Client: The target is a DUF982 domain-containing protein, or possibly one domain of it, with this sequence: MPPGNSTWTDPVELTLQSGLERTFREPYDALYFLEEEWPTRSGAAYERAKRWCRLAIETDEAADVARKAFIAAARQAGMLAGAGVGRGNSSAGGRMAVA

The starting design is a 79-residue minibinder: SEEERLERIKERLVRLMVRHLKENFGDEEVSEDALAAVLRHLMEDVNSFDELKEFVRQFVRNFNFSESVLEELMEVVEN

In silico complex, binder last:
């Protein structure tokens, strides 16, 4: 009987300092990364991201806020250097679907 | 009633807390309605003025707000 089951419809993609790309689809995974693998474990944005992600694990209402807080922390830590760079994310190249 | 006063004070707090949170998200735009919904949900477990005061203290501490923000929010609870 797990508490909350929040997920992000629009995942967050980070470019780590190694250059490796990581994709986060749930606040739970983001919180683990913040607590265990974050390069700089200080600062207001970092602490806010942890709090919101922790809340979002149990509260679907917090999912969007946590996503944005996680993005803000990643930007401050320099892991969103590719944020918006690789994608304008207009999905113009789709194929025609048969109704 | 005292329950009605508690709920009115919660709503005042939500509006002020949303304002302060918006100032802290930098370049990322966050919906005020989303922030308010989260705060209301968190306050569902707050059933007394003493608990509400502690919620305010935790809010200020958790988000690293200044003492002046704490004083502002606490005045709402206490008046």
């Amino acid at each position: 009987m797990p508490p909350g089951n929040s997920t992000w419809t629009d995942p967050v993609e980070l470019t780590l300092q190694s250059g490796l790309e990581r994709t986060f689809r749930e606040p739970y995974d983001a919180l683990y990364f913040l607590e265990e693998e974050w390069p700089t474990r200080s600062g207001a944005a970092y602490e806010r991201a942890k709090r919101w992600c922790r809340l979002a694990i149990e509260t679907d209402e917090a999912a969007d806020v946590a996503r944005k807080a996680f993005i803000a922390a990643a930007r401050q830590a320099g892991m969103l250097a590719g944020a918006g760079v690789g994608r304008g994310n207009s999905s113009a190249g789709g194929r025609m679907a048969v109704a | 009633s005292e329950e009605e006063r508690l709920e009115r004070i919660k709503e005042r707090l939500v509006r002020l807390m949303v304002r302060h949170l918006k100032e802290n998200f930098g370049d990322e735009e966050v919906s005020e309605d989303a922030l308010a919904a989260v705060l209301r949900h968190l306050m569902e477990d707050v059933n007394s003025f003493d608990e509400l005061k502690e919620f305010v203290r935790q809010f200020v501490r958790n988000f690293n707000f200044s003492e002046s923000v704490l004083e502002e929010l606490m005045e709402v609870v206490e008046n």

What is the site like?

Consultant: It is mostly helical. The target offers nonpolar Trp52, Leu55, Ala62, Val65, Ala69 and Ala72, basic Arg48, Arg51, Arg54 and Lys68, acidic Glu61, and Thr59 in a loop. All the structures and binding effects I describe are computed, and none is measured. The starting design is our first incumbent, the design to beat, and the model cannot place it on the target with confidence.

Client: The first round makes L35D in the binder's second helix and F63S in its third. What do those residues touch?

Consultant: Without a reliable pose, I can't say. The pair is predicted to diminish binding, and the variant has no dependable placement either. Losing two hydrophobic side chains may cost packing, but their effects can't be separated.

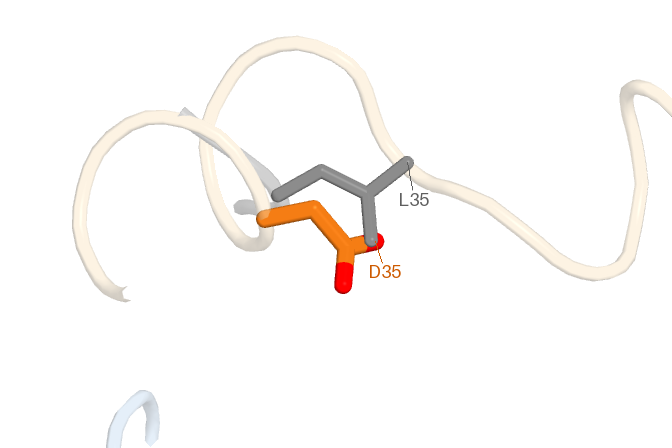
L35D, with the old binder laid onto the new pose; close-ups show old side chains in gray, new ones in orange and target residues in blue, though none is near enough here. Each close-up shows one of several predicted models, with close polar atoms joined by dashes; the description keeps to bonds found in a majority of the models.

Client: What about L42K, in the second helix, with F63E?

Consultant: Neither original residue has known contacts. The predicted effect is neutral and the pose stays uncertain, which says little about whether charges suit these positions.

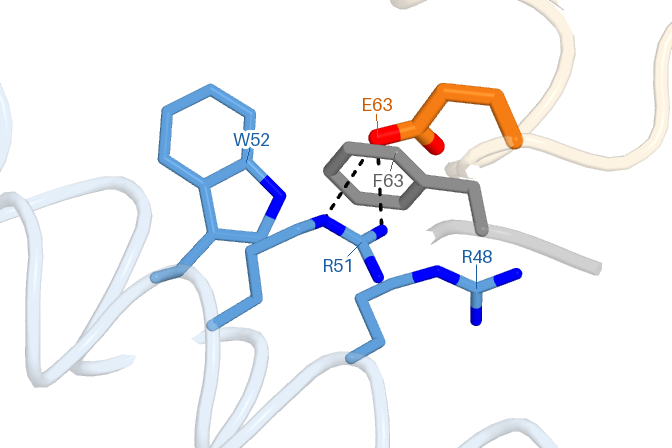
F63E, with the target's Arg48, Arg51 and Trp52.

Client: Suppose we combine L21F in the first helix with E29K in the loop after it.

Consultant: Again the old residues have no partners I can name. This variant is less likely to bind, by the model. It remains unplaced, so contacts can't tell us whether the added bulk or the reversed charge matters.

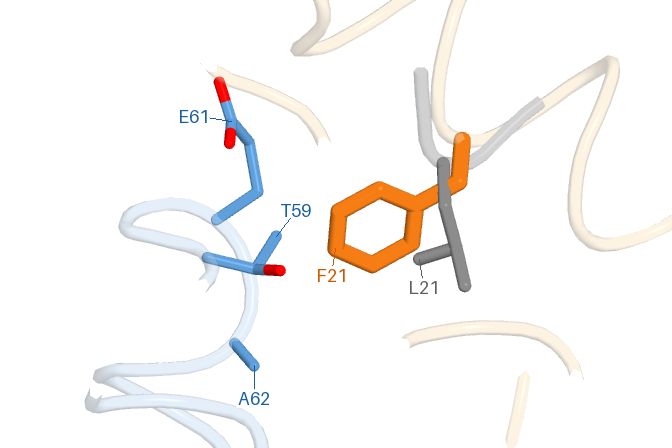
L21F, with the old binder laid onto the new pose, near the target's Thr59, Glu61 and Ala62.

Client: And E29F alone?

Consultant: That swaps the same loop glutamate, its contacts unknown, for an aromatic ring. It is a predicted loss, still without a trustworthy pose. Both variants lacking the binder's Glu29 fare worse, so its negative charge might suit this largely basic site.

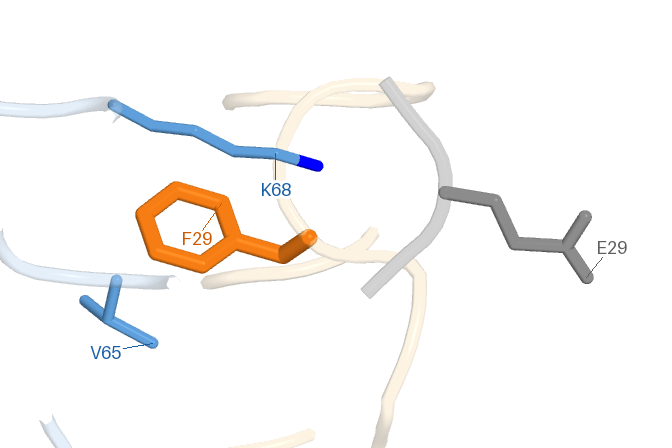
E29F, with the old binder laid onto the new pose, near the target's Val65 and Lys68.

Client: How does N62D, in the third helix, fare?

Consultant: I can't assign contacts to the binder's Asn62. Predicted binding stays about level. The new aspartate does rest against the target's Arg51 and forms a salt bridge with it, but an exposed ion pair may barely repay the cost of shedding water. The incumbent stays.

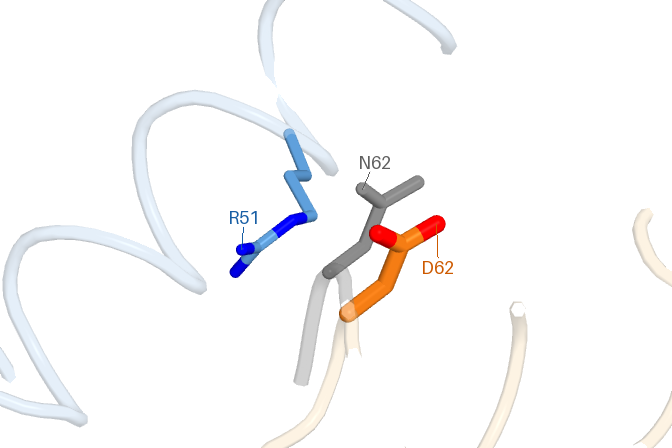
N62D, with the target's Arg51.

Client: Does N64D, in the loop just beyond, do anything?

Consultant: This asparagine has no established partner either. The model sees essentially no difference, and the added charge leaves the pose unresolved.

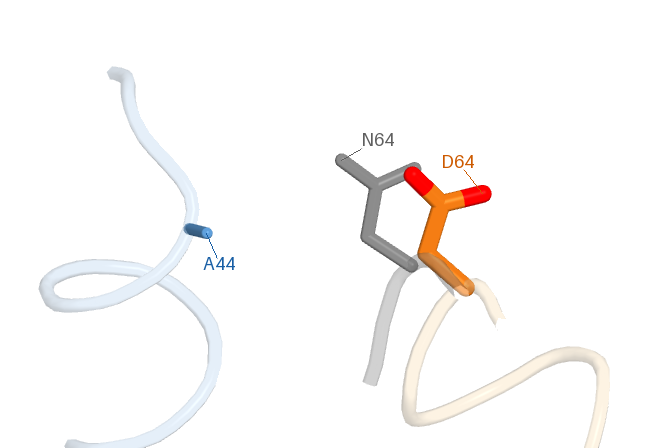
N64D, with the target's Ala44.

Client: What happens with L42D?

Consultant: The binder's Leu42 still has no defined contacts. The predicted effect is negative, and no convincing pose emerges. Since lysine here was neutral alongside F63E, the cause may be specific to aspartate, which is poor at supporting helices.

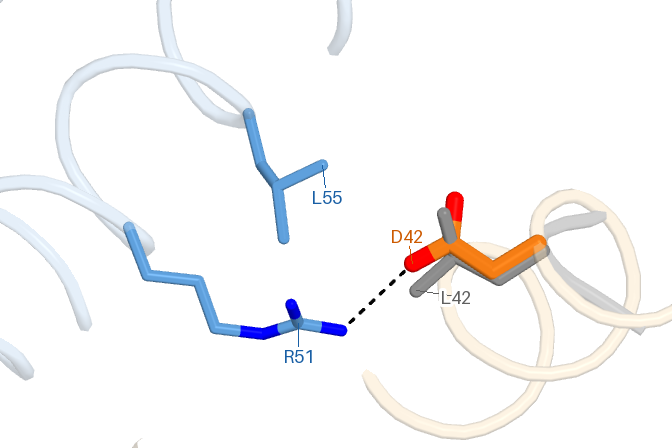
L42D, with the old binder laid onto the new pose, near the target's Arg51 and Leu55.

Client: Take E28I, in the loop after the first helix.

Consultant: It replaces a glutamate whose neighbors on the target are unknown. This is a predicted gain, and the model now settles on a pose. The binder's Ile28 lies against the target's Lys68, Ala72 and Arg75. A branched hydrocarbon can cover alanine and the nonpolar stems of lysine and arginine, which probably anchors the loop. E28I goes into the incumbent.

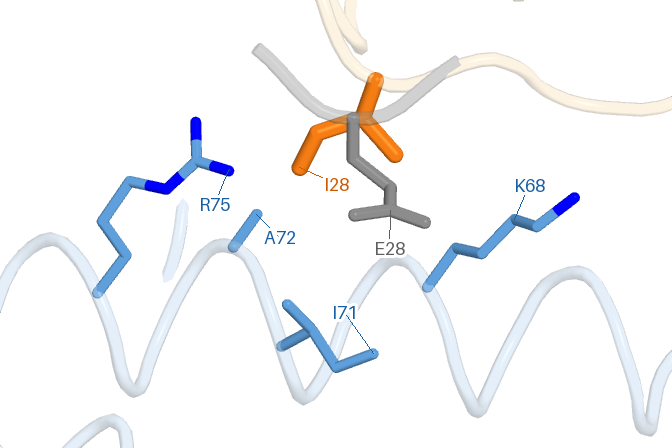
E28I, with the target's Lys68, Ile71, Ala72 and Arg75.

Client: On that background, what do F25L and E32D do?

Consultant: The binder's Phe25, in the first helix, sits against the target's Val65, Lys68 and Ala69, while its Glu32, in the second, has no lasting contact. Together the changes are predicted to boost binding, and both are kept. Leu25 meets the target's Arg48, Trp52 and Val65, Ile28 now reaches Ala69, and Asp32 stays out of contact. Some things are given up: the binder's Asn24 stops packing on Arg48, its Leu35 leaves Val65, and its Asp27 loses a salt bridge to Arg75. Leucine may fit better beside the tryptophan, though neither change is tested alone.

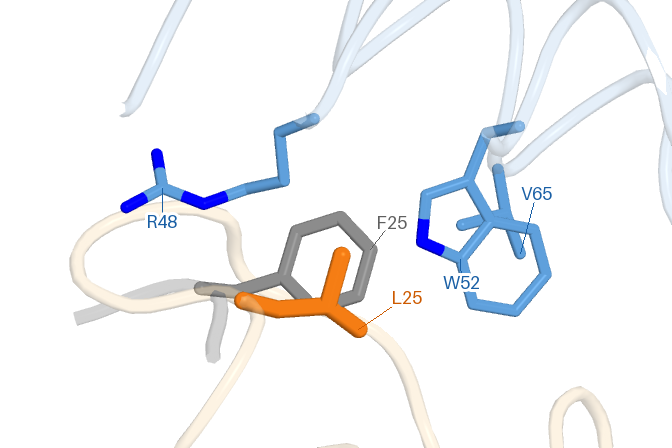
F25L, with the old binder laid onto the new pose, near the target's Arg48, Trp52 and Val65.

Client: What about R8A, early in the first helix?

Consultant: The binder's Arg8 makes no consistent contact with the target. Binding is predicted to be much the same. Alanine makes none either, and although the binder's Phe63 picks up the target's Arg51, the change isn't retained.

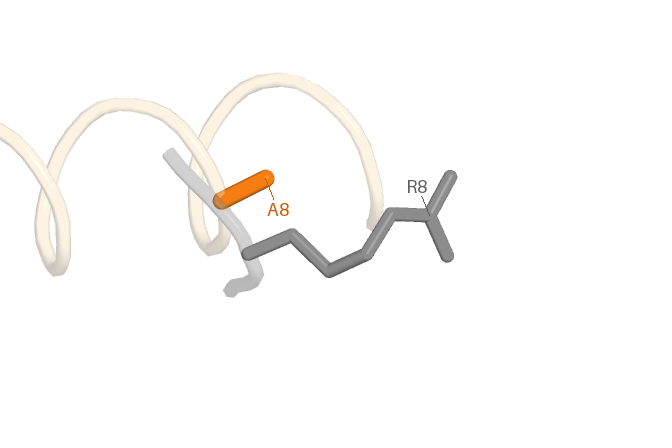
R8A, with no target residue close enough to draw.

Client: This round pairs L25T with L42F.

Consultant: In the incumbent, Leu25 covers the target's Arg48, Trp52 and Val65, and Leu42 leans on its Leu55. The pair makes the design less likely to bind, by the model. Thr25 only grazes Arg48. Phe42 spreads over Leu55, Glu58 and Thr59, and the binder's Phe63 gains Arg51. I suspect the lost hydrophobic packing at position 25 outweighs those additions, but the phenylalanine could also be at fault.

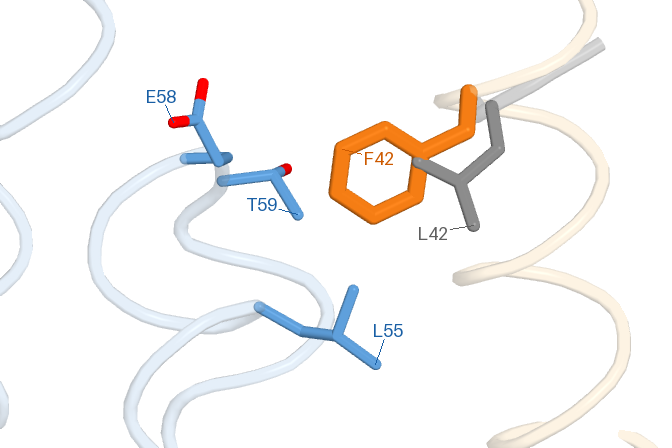
L42F, with the target's Leu55, Glu58 and Thr59.

Client: And L25A with A37N?

Consultant: Leu25 has those same partners, and the binder's Ala37, in the second helix, just brushes the target's Glu61. The result is a large predicted loss, and the pose is no longer reliable. Alanine is probably too short to replace leucine against Trp52 and Val65, consistent with the threonine variant. Asparagine might also weaken the helix or crowd the interface.

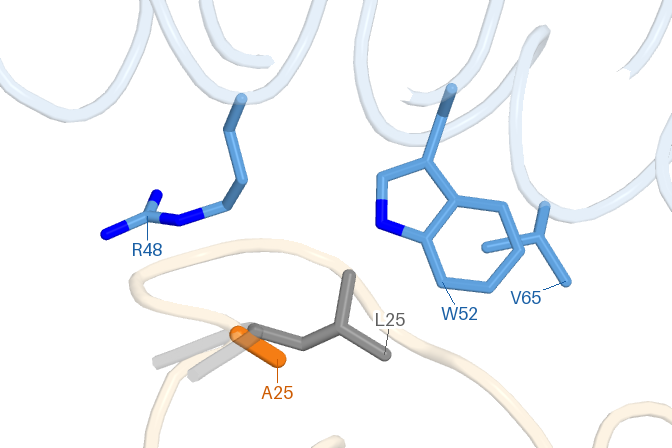
L25A, with the variant laid onto the earlier design's pose, near the target's Arg48, Trp52 and Val65.

Client: What does V38A do by itself?

Consultant: The binder's Val38, in the second helix, nestles against the target's Glu61 and Ala62. Trimming it is predicted to diminish binding sharply, and the model can no longer dock the binder with confidence. Only two methyl groups go, so they likely fill a space that holds the helix snugly against the target.

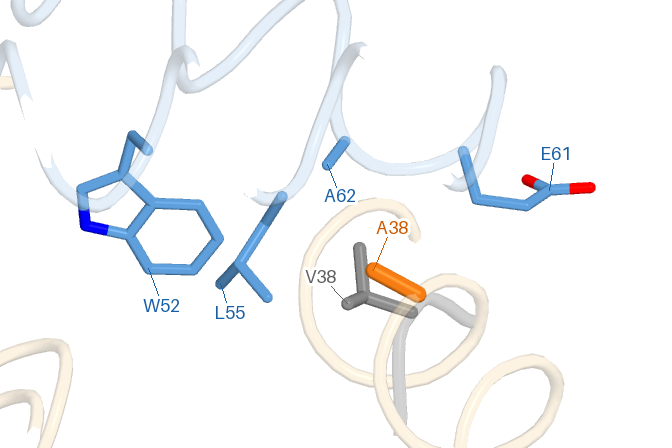
V38A, with the target's Trp52, Leu55, Glu61 and Ala62.

Client: How about N62Y?

Consultant: In the incumbent, Asn62 hydrogen-bonds through its backbone to the target's Arg51. The predicted effect is strongly positive, so N62Y is carried forward. Tyr62 keeps that bond, packs against Arg51, and hydrogen-bonds to the target's backbone at Arg51 and Leu55. Tyrosine offers a broad ring to lay along arginine and a hydroxyl at long reach. That combination plausibly explains its advantage over aspartate, although aspartate was tried on the starting design.

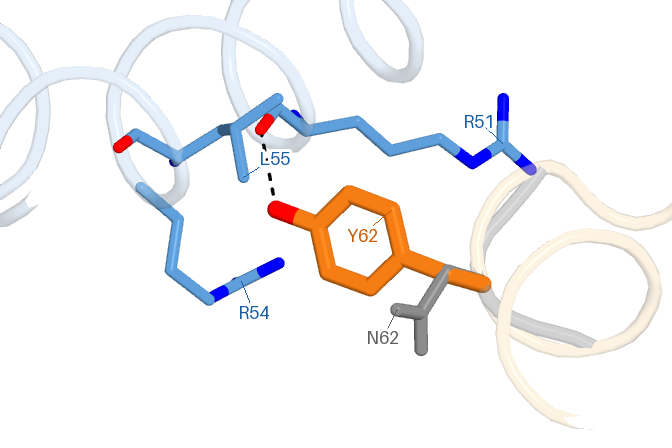
N62Y, with the target's Arg51, Arg54 and Leu55.

Client: Now N24Q in the first helix, with H41R in the second?

Consultant: The binder's Asn24 has a backbone hydrogen bond to the target's Arg48, and its His41 rests on Thr59 and Glu61. The variant is more likely to bind, by the model, and becomes the incumbent. Gln24 preserves the backbone bond. Arg41 keeps both of histidine's partners and adds a salt bridge to Glu61, while the binder's Tyr62 loses the bond from its own backbone to Arg51. A long, reliably positive side chain beside the glutamate is the likeliest explanation, but glutamine may contribute too.

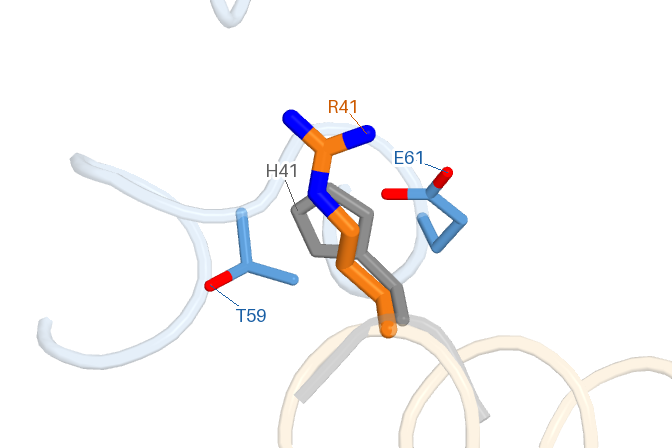
H41R, with the target's Thr59 and Glu61.

Client: What follows from R61E and Y62V, neighbors in the third helix?

Consultant: The binder's Arg61 has no persistent partner on the target, whereas Tyr62 has its packing and hydrogen bonds around the target's Arg51 and Leu55. Changing both gives a predicted loss. The new glutamate finds no partner, Val62 hardly reaches Arg51, and the binder's Arg41 loses its salt bridge to the target's Glu61. Valine has neither ring nor hydroxyl, which may account for this, though the charge reversal can't be excluded.

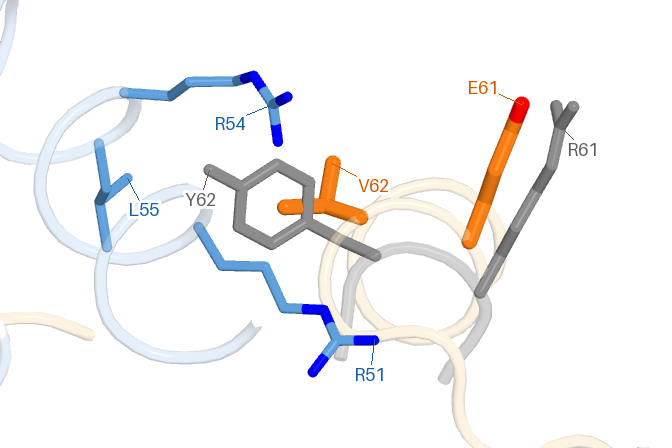
Y62V and R61E, with the target's Arg51, Arg54 and Leu55.

Client: Consider R19K in the first helix and E75A in the fourth.

Consultant: Neither binder residue regularly touches the target. The predicted effect is negligible. Their replacements also stay clear of it, presumably leaving the interface undisturbed, and neither is adopted.

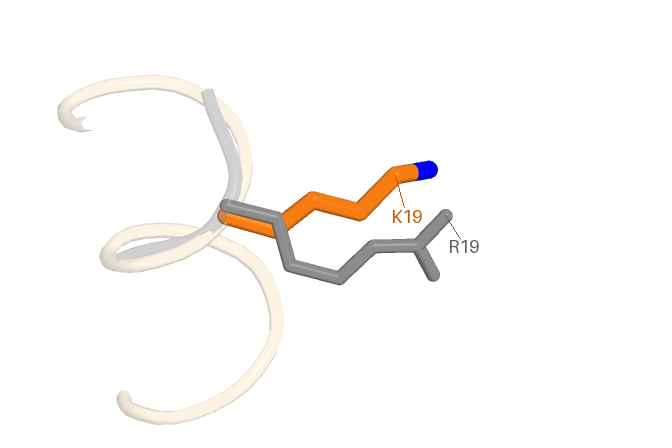
R19K, with no target residue close enough to draw.

Client: And E51Q, in the third helix?

Consultant: The binder's Glu51 holds no steady contact with the target. Removing its charge leaves the design about as likely to bind, by the model. Glutamine makes no contact either, so the incumbent stands.

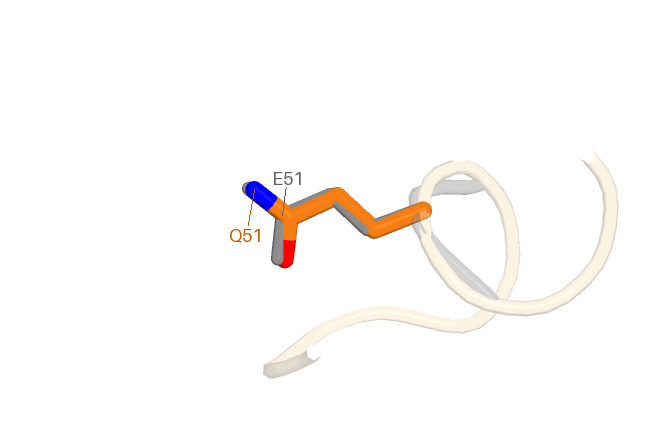
E51Q, with no target residue close enough to draw.

Client: Which design comes out best overall?

Consultant: The one carrying N24Q, F25L, E28I, E32D, H41R and N62Y. It is far more likely to bind than the start, by the model, and its interface is predicted with confidence. Its sequence is: SEEERLERIKERLVRLMVRHLKEQLGDIEVSDDALAAVLRRLMEDVNSFDELKEFVRQFVRYFNFSESVLEELMEVVEN

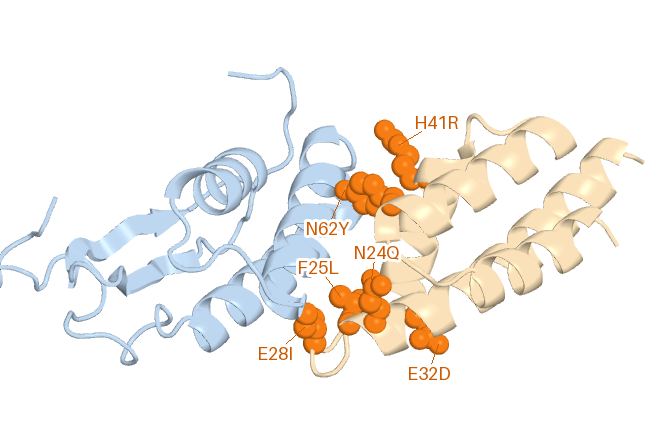
The whole final complex, with the target in pale blue, the binder in pale orange and side chains that differ from the start as orange spheres.

Client: So what does this target want from a binder?

Consultant: The predictions favor hydrophobic cover for the target's Trp52 and its neighbors. The binder's Leu21, Leu25, Leu35, Val38 and Phe63 surround that tryptophan, Leu25 and Val30 cover Val65, and Leu42 meets Leu55.

Single changes give the clearest guidance. They favor isoleucine at binder position 28, over the target's Lys68, Ala69 and Ala72; valine rather than alanine at 38, against Trp52, Glu61 and Ala62; and tyrosine at 62, lying along Arg51 and bonding to the target's backbone. Paired changes suggest leucine at 25, and arginine at 41 opposite the target's Glu61. The backbones of the binder's Gln24 and Glu29 add hydrogen bonds to the target's Arg48 and Lys68, respectively.

The predictions argue against shrinking binder positions 25, 38 or 62. More tentatively, since those rounds lack a pose, they discourage aspartate at 42 and replacing Glu29. The changes at binder positions 8, 19, 51 and 75, away from the interface, offer no predicted benefit.